# Side-chain changes in a minibinder against a Gymnopilus junonius RlpA-like protein

The target was the RlpA-like protein double-psi beta-barrel domain-containing protein from Gymnopilus junonius, possibly just one domain of it.

Target sequence: MHKAIINYLTLVLLLATLSSASALTLRRDGHLVDLESRSVPQAIDARATNARLSFYNGDGKIGSCGVPVSNTGFTVALNPSQWSNGAHCFQLIIIEYNGKAVQAQITDQCPGCPFNGLALTPGLFQFFAPLSDGVISGSWFTQNGTSI

Starting binder sequence: SDEELVLMIYDFFLKIFNQLVIHTNLTSDEQNFLSKAIVEAYFKLRENPKDAEKIIREVMDELIKALLKKGNPEAFKKFKEITREFIEKLEQL

Predicted starting complex, target first:
């Protein structure tokens, strides 16, 4: 079982190496990403502002949404006031802090978090700030723009 | 153990998905589709760990399609790093 998986993934790596050489040649000359960067979300409407963003170690334990919480996945634990009996499990949000923004998925509940508060995985927190910061204040909103 | 393998595979899919989100301009529909596929794969793996190769091929097909359609040099670099790391973990298992 593992051997077949390893063989498949090794082939995928070989193909990806060949493909990225070709893609690099074609995509470096034109800052193509800038042409489509106009889709910046409207940050003010249904967003949580001054949100307490902490972190916690999931350590692969099953979270409140029924899936494991890794320490590296871009996932969050939602505060109990907004938990709604798991109604928001697997919902995508955009988190913003200090000029950075990234998507994350709700997969757990944070019993100690205040309203609008989130506990991030360490990998997601480190996208925004060093773990030594402990807690940061940011904002977040749903990807479809509705309130949680 | 089978539980350890399932967790490793799920984590592997999430790492690749995170890099696609960071480095590519996936639409909301594309992100929803991929995130749903990864969650479904977790539950399938938990029920039938013997299907791991099949499930990895199915999910990787979708992740690679997204990478080929929207990827850039950084997304490809991270994809290769994550995949190499996962292979190393499997070899230790």
């Amino acid at each position: 079982m593992h051997k077949a998986i390893i063989n498949y993934l090794t082939l995928v790596l070989l193909l990806a190496t060949l493909s990225s050489a070709s893609a690099l040649t074609l995509r470096r000359d034109g800052h193509l990403v800038d042409l489509e960067s106009r889709s910046v979300p409207q940050a003010i409407d249904a967003r949580a502002t001054n949100a307490r963003l902490s972190f916690y170690n999931g350590d692969g334990k099953i979270g409140s949404c029924g899936v494991p919480v890794s320490n590296t996945g871009f996932t969050v634990a939602l505060n109990p006031s907004q938990w709604s009996n798991g109604a928001h499990c697997f919902q995508l949000i955009i988190i913003e802090y200090n000029g950075k923004a990234v998507q994350a998925q709700i997969t757990d509940q944070c019993p100690g978090c205040p309203f609008n508060g989130l506990a991030l995985t360490p990998g997601l927190f480190q996208f925004f700030a060093p773990l030594s910061d402990g807690v940061i204040s940011g904002s977040w909103f749903t990807q479809n723009g509705t309130s949680i | 153990s089978d539980e350890e393998l399932v967790l490793m595979i799920y984590d592997f899919f999430l790492k690749i998905f995170n890099q696609l989100v960071i480095h590519t301009n996936l639409t909301s529909d594309e992100q929803n589709f991929l995130s749903k596929a990864i969650v479904e794969a977790y539950f399938k793996l938990r029920e039938n760990p013997k299907d791991a190769e099949k499930i990895i091929r199915e999910v990787m097909d979708e992740l690679i399609k997204a990478l080929l359609k929207k990827g850039n040099p950084e997304a490809f670099k991270k994809f290769k790093e994550i995949t190499r790391e996962f292979i190393e973990k499997l070899e230790q298992l």

All structures and binding outcomes described here came from a model, and none was measured.

## 1. Valine 39 to isoleucine

Changing the binder's valine 39 to isoleucine, in helix 2, was predicted to be tolerated, with no real gain. Val39 rested against the target's Phe90. Isoleucine, larger by one carbon, kept that contact and also reached the target's Val67. The site seemed to have room for a slightly bigger hydrophobic group without rewarding it, and the starting design was kept.

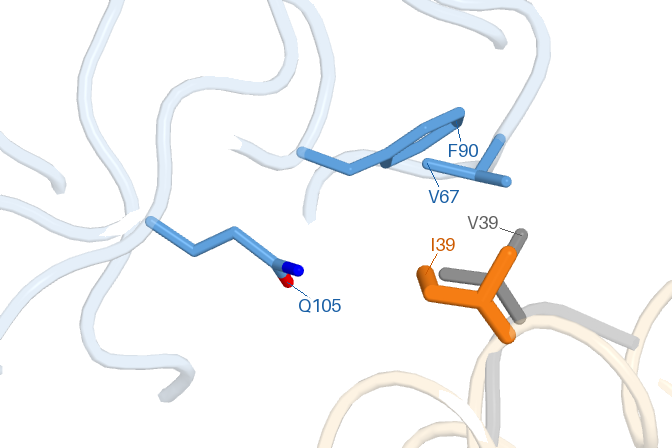
Valine 39 to isoleucine, with the old side chain in gray, the new one in orange, and the target's Val67, Phe90 and Gln105 in blue. Here and below, any dashes link polar atoms that lie close in one sampled model; the text goes by what most predictions agree on, which may be fewer bonds.

## 2. Leucine 14 to phenylalanine

The variant with leucine 14 changed to phenylalanine, in binder helix 1, underperformed in silico. Leu14 lay against the target's Gly73, whereas Phe14 met the target's Gln105. The binder also shifted, and its Glu53 lost contact with the target's Ile5. A glycine lets a partner approach the backbone closely, and the rigid ring may have been too bulky to sit where leucine had. Leu14 stayed.

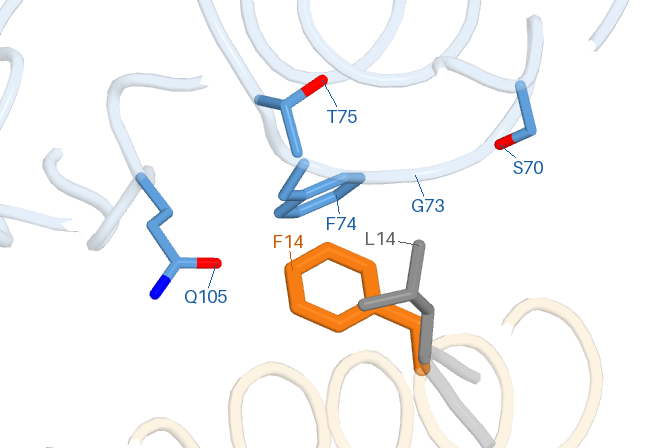
Leucine 14 to phenylalanine, near the target's Gly73, Phe74 and Gln105.

## 3. Tyrosine 42 to phenylalanine and phenylalanine 86 to lysine

Two binder changes, tyrosine 42 to phenylalanine in helix 2 and phenylalanine 86 to lysine in helix 4, together left predicted binding about the same. Phe42 still covered the target's Val67 and Pro68, so that packing did not need the hydroxyl. Lys86 only grazed the target's Leu9, against which Phe86 had packed.

Other contacts were traded: for example, the binder's Leu5 moved from the target's His2 to Ile5, and the binder's Ile87 picked up the target's Thr10. Gains and losses may have cancelled, and neither change was carried forward.

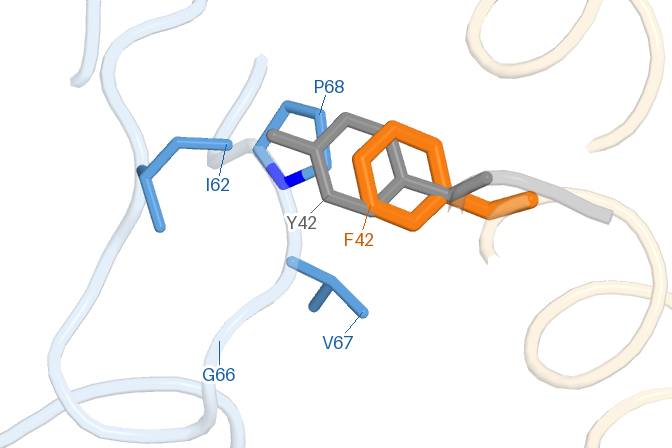
Tyrosine 42 to phenylalanine, with the target's Ile62, Gly66, Val67 and Pro68.

## 4. Serine 35 to aspartate and arginine 57 to glutamine

Combining serine 35 to aspartate in binder helix 2 with arginine 57 to glutamine in helix 3 was predicted to impair binding. The contacts did not show why. Position 35 remained just within reach of the target's Leu92 and Gln105, and Gln57 leaned on the target's Tyr8 as arginine had. Both changes made the binder more negative, and a carboxylate is costly to pull out of water, but neither could be blamed individually. Both were dropped.

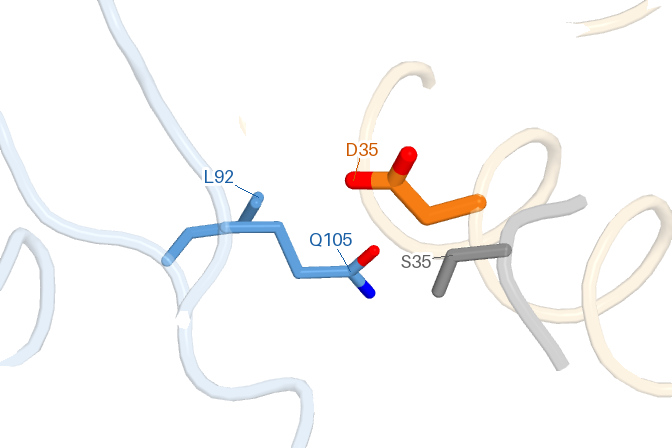
Serine 35 to aspartate, beside the target's Leu92 and Gln105.

## 5. Leucine 7 to methionine

With leucine 7 changed to methionine in helix 1, the binder was about as likely to bind as before, by the model. Leu7 touched the target's Pro68, while the longer, more flexible methionine lay against the target's Gly60. This looked like an even exchange of nonpolar contact, and Leu7 was retained.

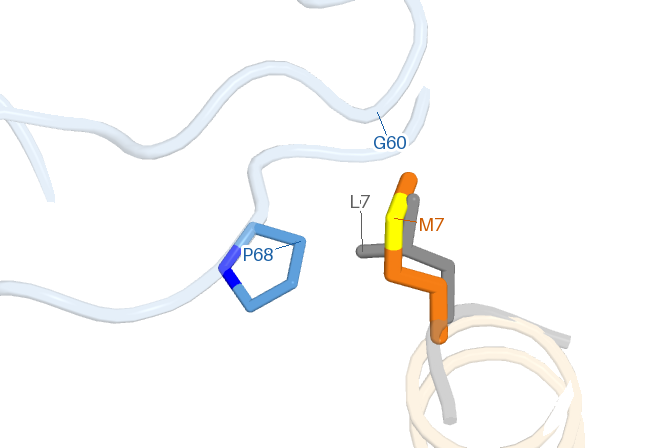
Leucine 7 to methionine, with the target's Gly60 and Pro68.

## 6. Asparagine 32 to histidine

Asparagine 32 to histidine, in binder helix 2, made no appreciable difference in silico. The short asparagine scarcely reached the target's Leu92, and the histidine ring settled against it. Closing that gap was apparently not enough by itself, so the starting design remained the best design so far.

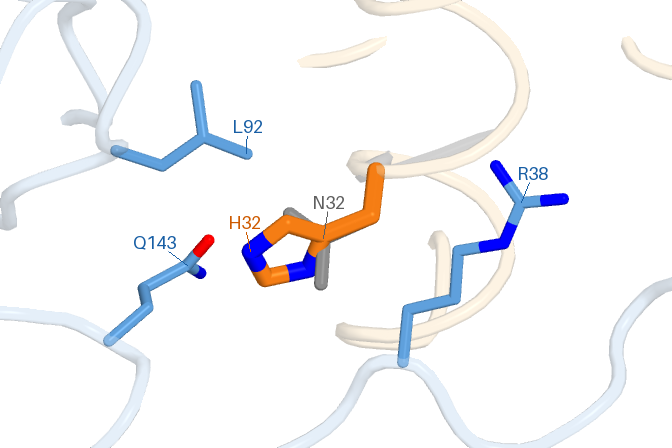
Asparagine 32 to histidine, with the old binder laid onto the new pose near the target's Arg38, Leu92 and Gln143.

## 7. Tyrosine 10 to phenylalanine

Changing tyrosine 10 to phenylalanine in helix 1 gave a binder that was inferior by the score. Either ring packed against the target's Val67 and Pro68, so the contacts left the loss unexplained. The only chemical difference was the hydroxyl, which may have helped position the ring or suited a partly exposed site. Tyr10 was kept.

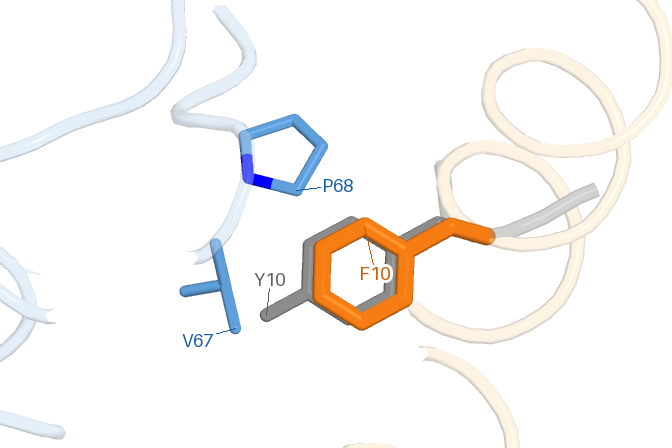
Tyrosine 10 to phenylalanine, next to the target's Val67 and Pro68.

## 8. Asparagine 32 to glutamine

Asparagine 32 to glutamine, in binder helix 2, was predicted to improve binding. Glutamine carries the same amide on a chain one carbon longer, and it turned a marginal contact with the target's Leu92 into proper packing. Histidine had also reached Leu92 without any benefit, so glutamine's flexibility or the placement of its amide may have mattered as well. The Gln32 variant became the best design so far.

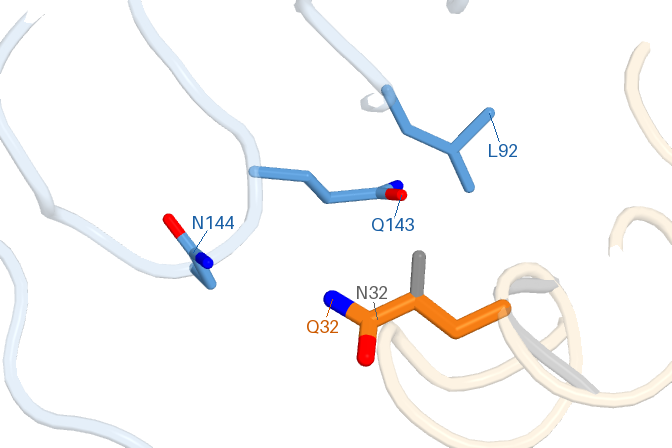
Asparagine 32 to glutamine, with the old binder laid onto the new pose near the target's Leu92, Gln143 and Asn144.

## 9. Tyrosine 10 to leucine and isoleucine 87 to phenylalanine

A variant carrying tyrosine 10 to leucine in binder helix 1 and isoleucine 87 to phenylalanine in helix 4 was far less likely to bind, by the model. It could not be placed reliably on the target, so there were no new contacts to interpret.

Previously, Tyr10 had covered the target's Val67 and Pro68, and Ile87 had sat against the target's Leu9 and Leu13. Two separate patches were therefore altered at once. Variant 7 made the loss of tyrosine a plausible cause, but crowding by Phe87 could also have contributed. Both changes were discarded.

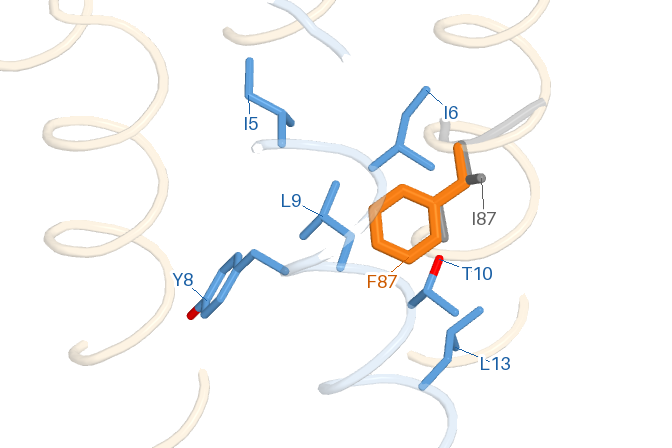
Isoleucine 87 to phenylalanine, with the variant laid onto the earlier design's pose beside the target's Ile6, Leu9, Thr10 and Leu13.

## 10. Asparagine 18 to glutamine

Lengthening the binder's asparagine 18 to glutamine, in helix 1, was predicted to be damaging. Asn18 hydrogen-bonded to the backbone of the target's Thr72 and rested on the target's Phe74. Gln18 kept the packing but lost the bond, and a new bond between the binder's Ser35 and the target's Gln105 evidently did not compensate. Backbone partners have little freedom to adjust, so the longer side chain probably put its amide out of position. Asn18 stayed.

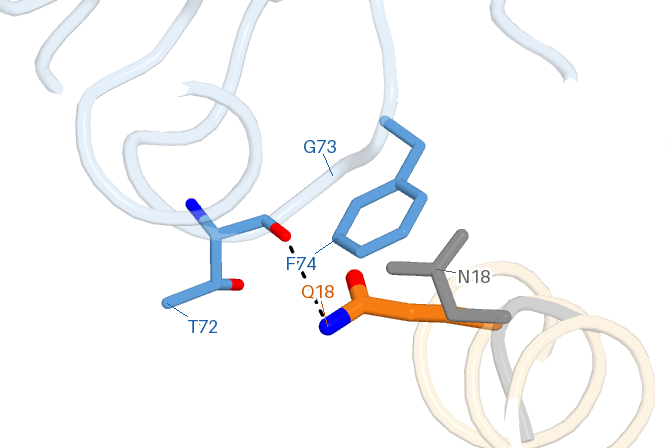
Asparagine 18 to glutamine, alongside the target's Thr72, Gly73 and Phe74.

## 11. Glutamine 31 to serine

The variant with glutamine 31 changed to serine, in binder helix 2, outperformed the best design so far by a wide margin in silico. Gln31 had lain against the target's Gln103 while hydrogen-bonding to the target's Gln143. Ser31 bonded directly to Gln103 instead.

A serine gives up less freedom of movement than a glutamine when it forms a hydrogen bond, and its small size may also have let the helix sit more comfortably against the target's strand. Ser31 was carried forward together with Gln32.

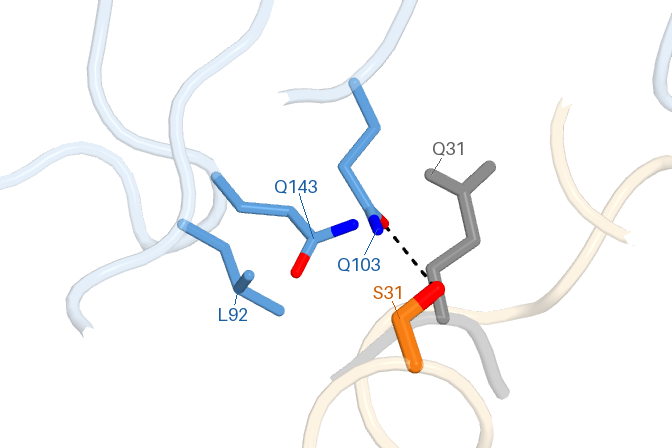
Glutamine 31 to serine, with the target's Leu92, Gln103 and Gln143.

## 12. Valine 39 to histidine

Valine 39 to histidine, in binder helix 2, was predicted to impair binding severely. His39 kept the contact with the target's Phe90, reached its Val67 and hydrogen-bonded to its Gln105. Elsewhere, the binder's Asn18 and Ser35 gained contacts with the target's Gly73 and Gln105, respectively.

The contacts alone would have suggested a gain. Since valine and isoleucine were both accepted here, a reasonable inference was that burying a polar ring beside hydrophobic residues cost more than the new interactions returned. Val39 was retained.

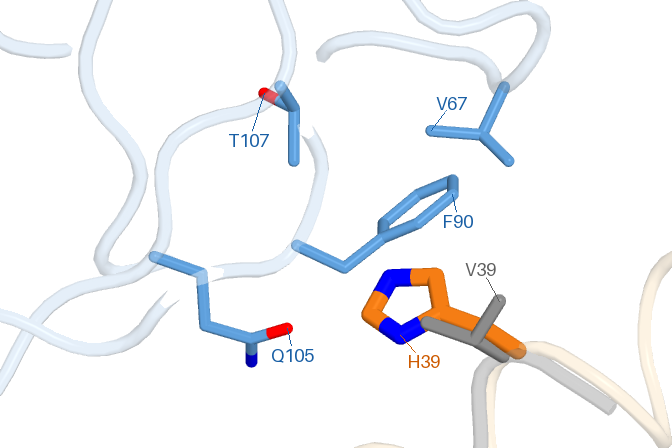
Valine 39 to histidine, among the target's Val67, Phe90, Gln105 and Thr107.

## 13. Threonine 83 to phenylalanine

Changing threonine 83 to phenylalanine in binder helix 4 left the design level by the score. Thr83 touched Leu9 and Leu13 on the target's N-terminal helix, and the ring extended this to Val12. The binder's Phe76 also reached the target's Ser20, but its Phe43, Lys80 and Ile87 lost contact with the target's Phe90, Ala16 and Leu13, respectively. The extra bulk seemed only to redistribute the packing, and the change was not kept.

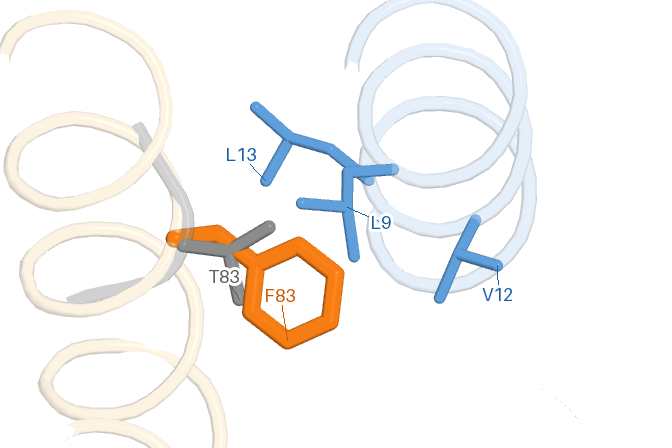
Threonine 83 to phenylalanine, facing the target's Leu9, Val12 and Leu13.

## 14. Leucine 5 to phenylalanine and lysine 15 to glutamine

Leucine 5 to phenylalanine and lysine 15 to glutamine, both in binder helix 1, were together predicted to be advantageous. Phe5 packed against the target's His2 as leucine had, and Gln15, like lysine, only brushed the target's Thr72. Farther away, the binder's Ser28 gained a hydrogen bond to the target's Gln143, and its Glu53 came to rest on the target's Ile5.

An aromatic ring may have suited the histidine better, or removing the lysine's charge may have helped. The two changes were not separated, so the credit belonged to the pair, and both entered the best design so far.

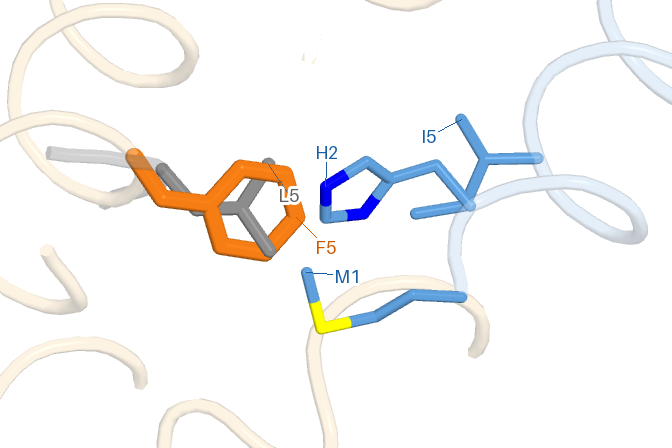
Leucine 5 to phenylalanine, near the target's Met1, His2 and Ile5.

## 15. Phenylalanine 79 to isoleucine

Phenylalanine 79 to isoleucine, in binder helix 4, was predicted to be neutral. Phe79 had touched the target's Val12, whereas the shorter isoleucine found no consistent partner. Meanwhile the binder's Phe76 picked up the target's Ser20, and its Ile87 exchanged the target's Leu13 for Ile6. The ring's contact appeared dispensable, perhaps because neighbors adjusted, but with nothing gained Phe79 stayed.

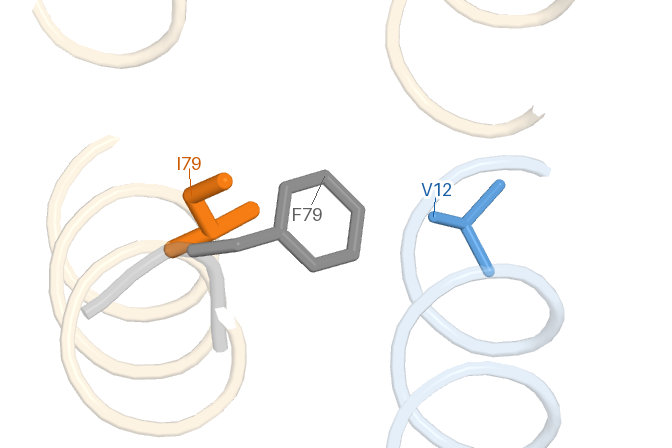
Phenylalanine 79 to isoleucine, opposite the target's Val12.

## 16. Asparagine 25 to aspartate

In the loop between the binder's first two helices, changing asparagine 25 to aspartate left the modelled likelihood of binding essentially unchanged. Asn25 lay against the target's His31, while Asp25 met the target's Leu35 and Arg38. The binder's Lys80 also gained a hydrogen bond to the target's Ser20. A carboxylate near arginine can be favorable, but water may have screened the attraction at this loop. Asn25 was kept.

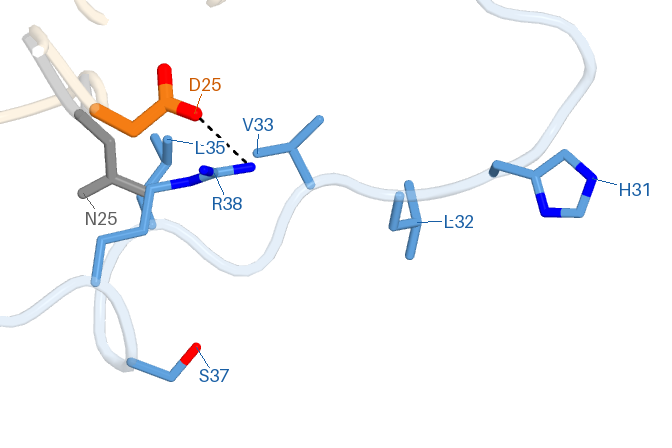
Asparagine 25 to aspartate, with the target's His31, Leu35 and Arg38.

## 17. Phenylalanine 5 to tyrosine

The variant with phenylalanine 5 changed to tyrosine, in binder helix 1, performed on a par with the best design so far in silico. Tyr5 preserved the packing against the target's His2 and added a hydrogen bond to it. Such a bond near a chain end may merely replace one with water, which would account for the lack of benefit. Phe5 remained.

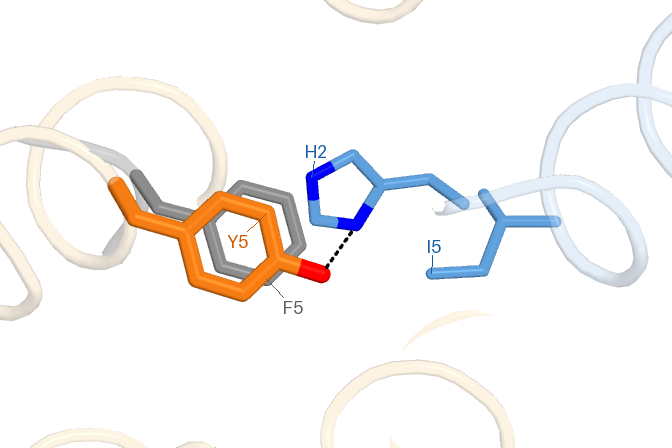
Phenylalanine 5 to tyrosine, beside the target's His2 and Ile5.

## The best design and what the target wants

The best design overall was variant 14, which was far superior to the start by the score. It carried leucine 5 to phenylalanine, lysine 15 to glutamine, glutamine 31 to serine and asparagine 32 to glutamine, and its interface was modelled with confidence.

Final binder sequence: SDEEFVLMIYDFFLQIFNQLVIHTNLTSDESQFLSKAIVEAYFKLRENPKDAEKIIREVMDELIKALLKKGNPEAFKKFKEITREFIEKLEQL

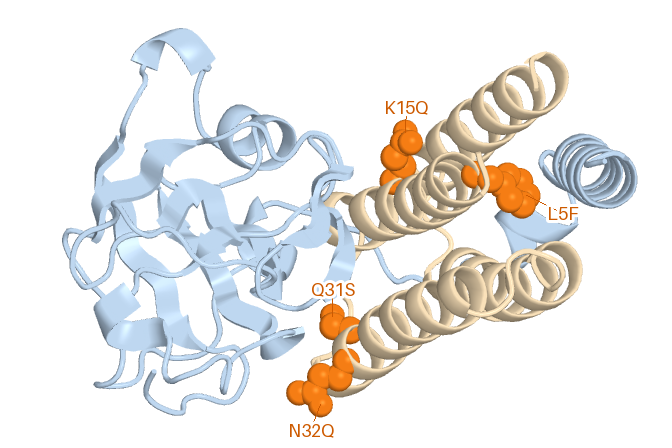
The whole final complex, with the target in pale blue, the binder in pale orange and the side chains that differ from the start as orange spheres.

The predictions favored short, well-placed polar side chains at key positions in binder helices 1 and 2. Asn18 bonded to the backbone of the target's Thr72 and Phe74, and Ser31 to the target's Gln103; glutamine was inferior at both binder positions. Glutamine was preferred at position 32, although its packing on the target's Leu92 was not evident in the final complex. The binder's Asp11 and Ser28 supplied further hydrogen bonds but were never varied.

Around the target's Val67, Pro68 and Phe90, the model favored tyrosine at binder position 10 and a branched hydrophobic residue at 39, supported by aromatic rings at 42 and 43. Leucine at 14 suited the close approach to the target's Gly73.

The target's N-terminal helix, including Ile5, Tyr8, Leu9, Val12 and Leu13, was met by a largely nonpolar face of binder helices 3 and 4, including Ile56, Met60, Ile87 and Leu90. That face tolerated changes at 79 and 83 without benefiting from them. At binder position 5, phenylalanine and tyrosine served about equally against the target's His2, both with Gln15 present.

The predictions argued against a polar ring at binder position 39, a bulky ring at 14, a longer amide at 18 and loss of the hydroxyl at 10. They also disfavored Asp35 paired with Gln57 and, strongly, Leu10 paired with Phe87. Overall, they favored side chains whose length and polarity matched the site, and gave little reward for extra contact alone.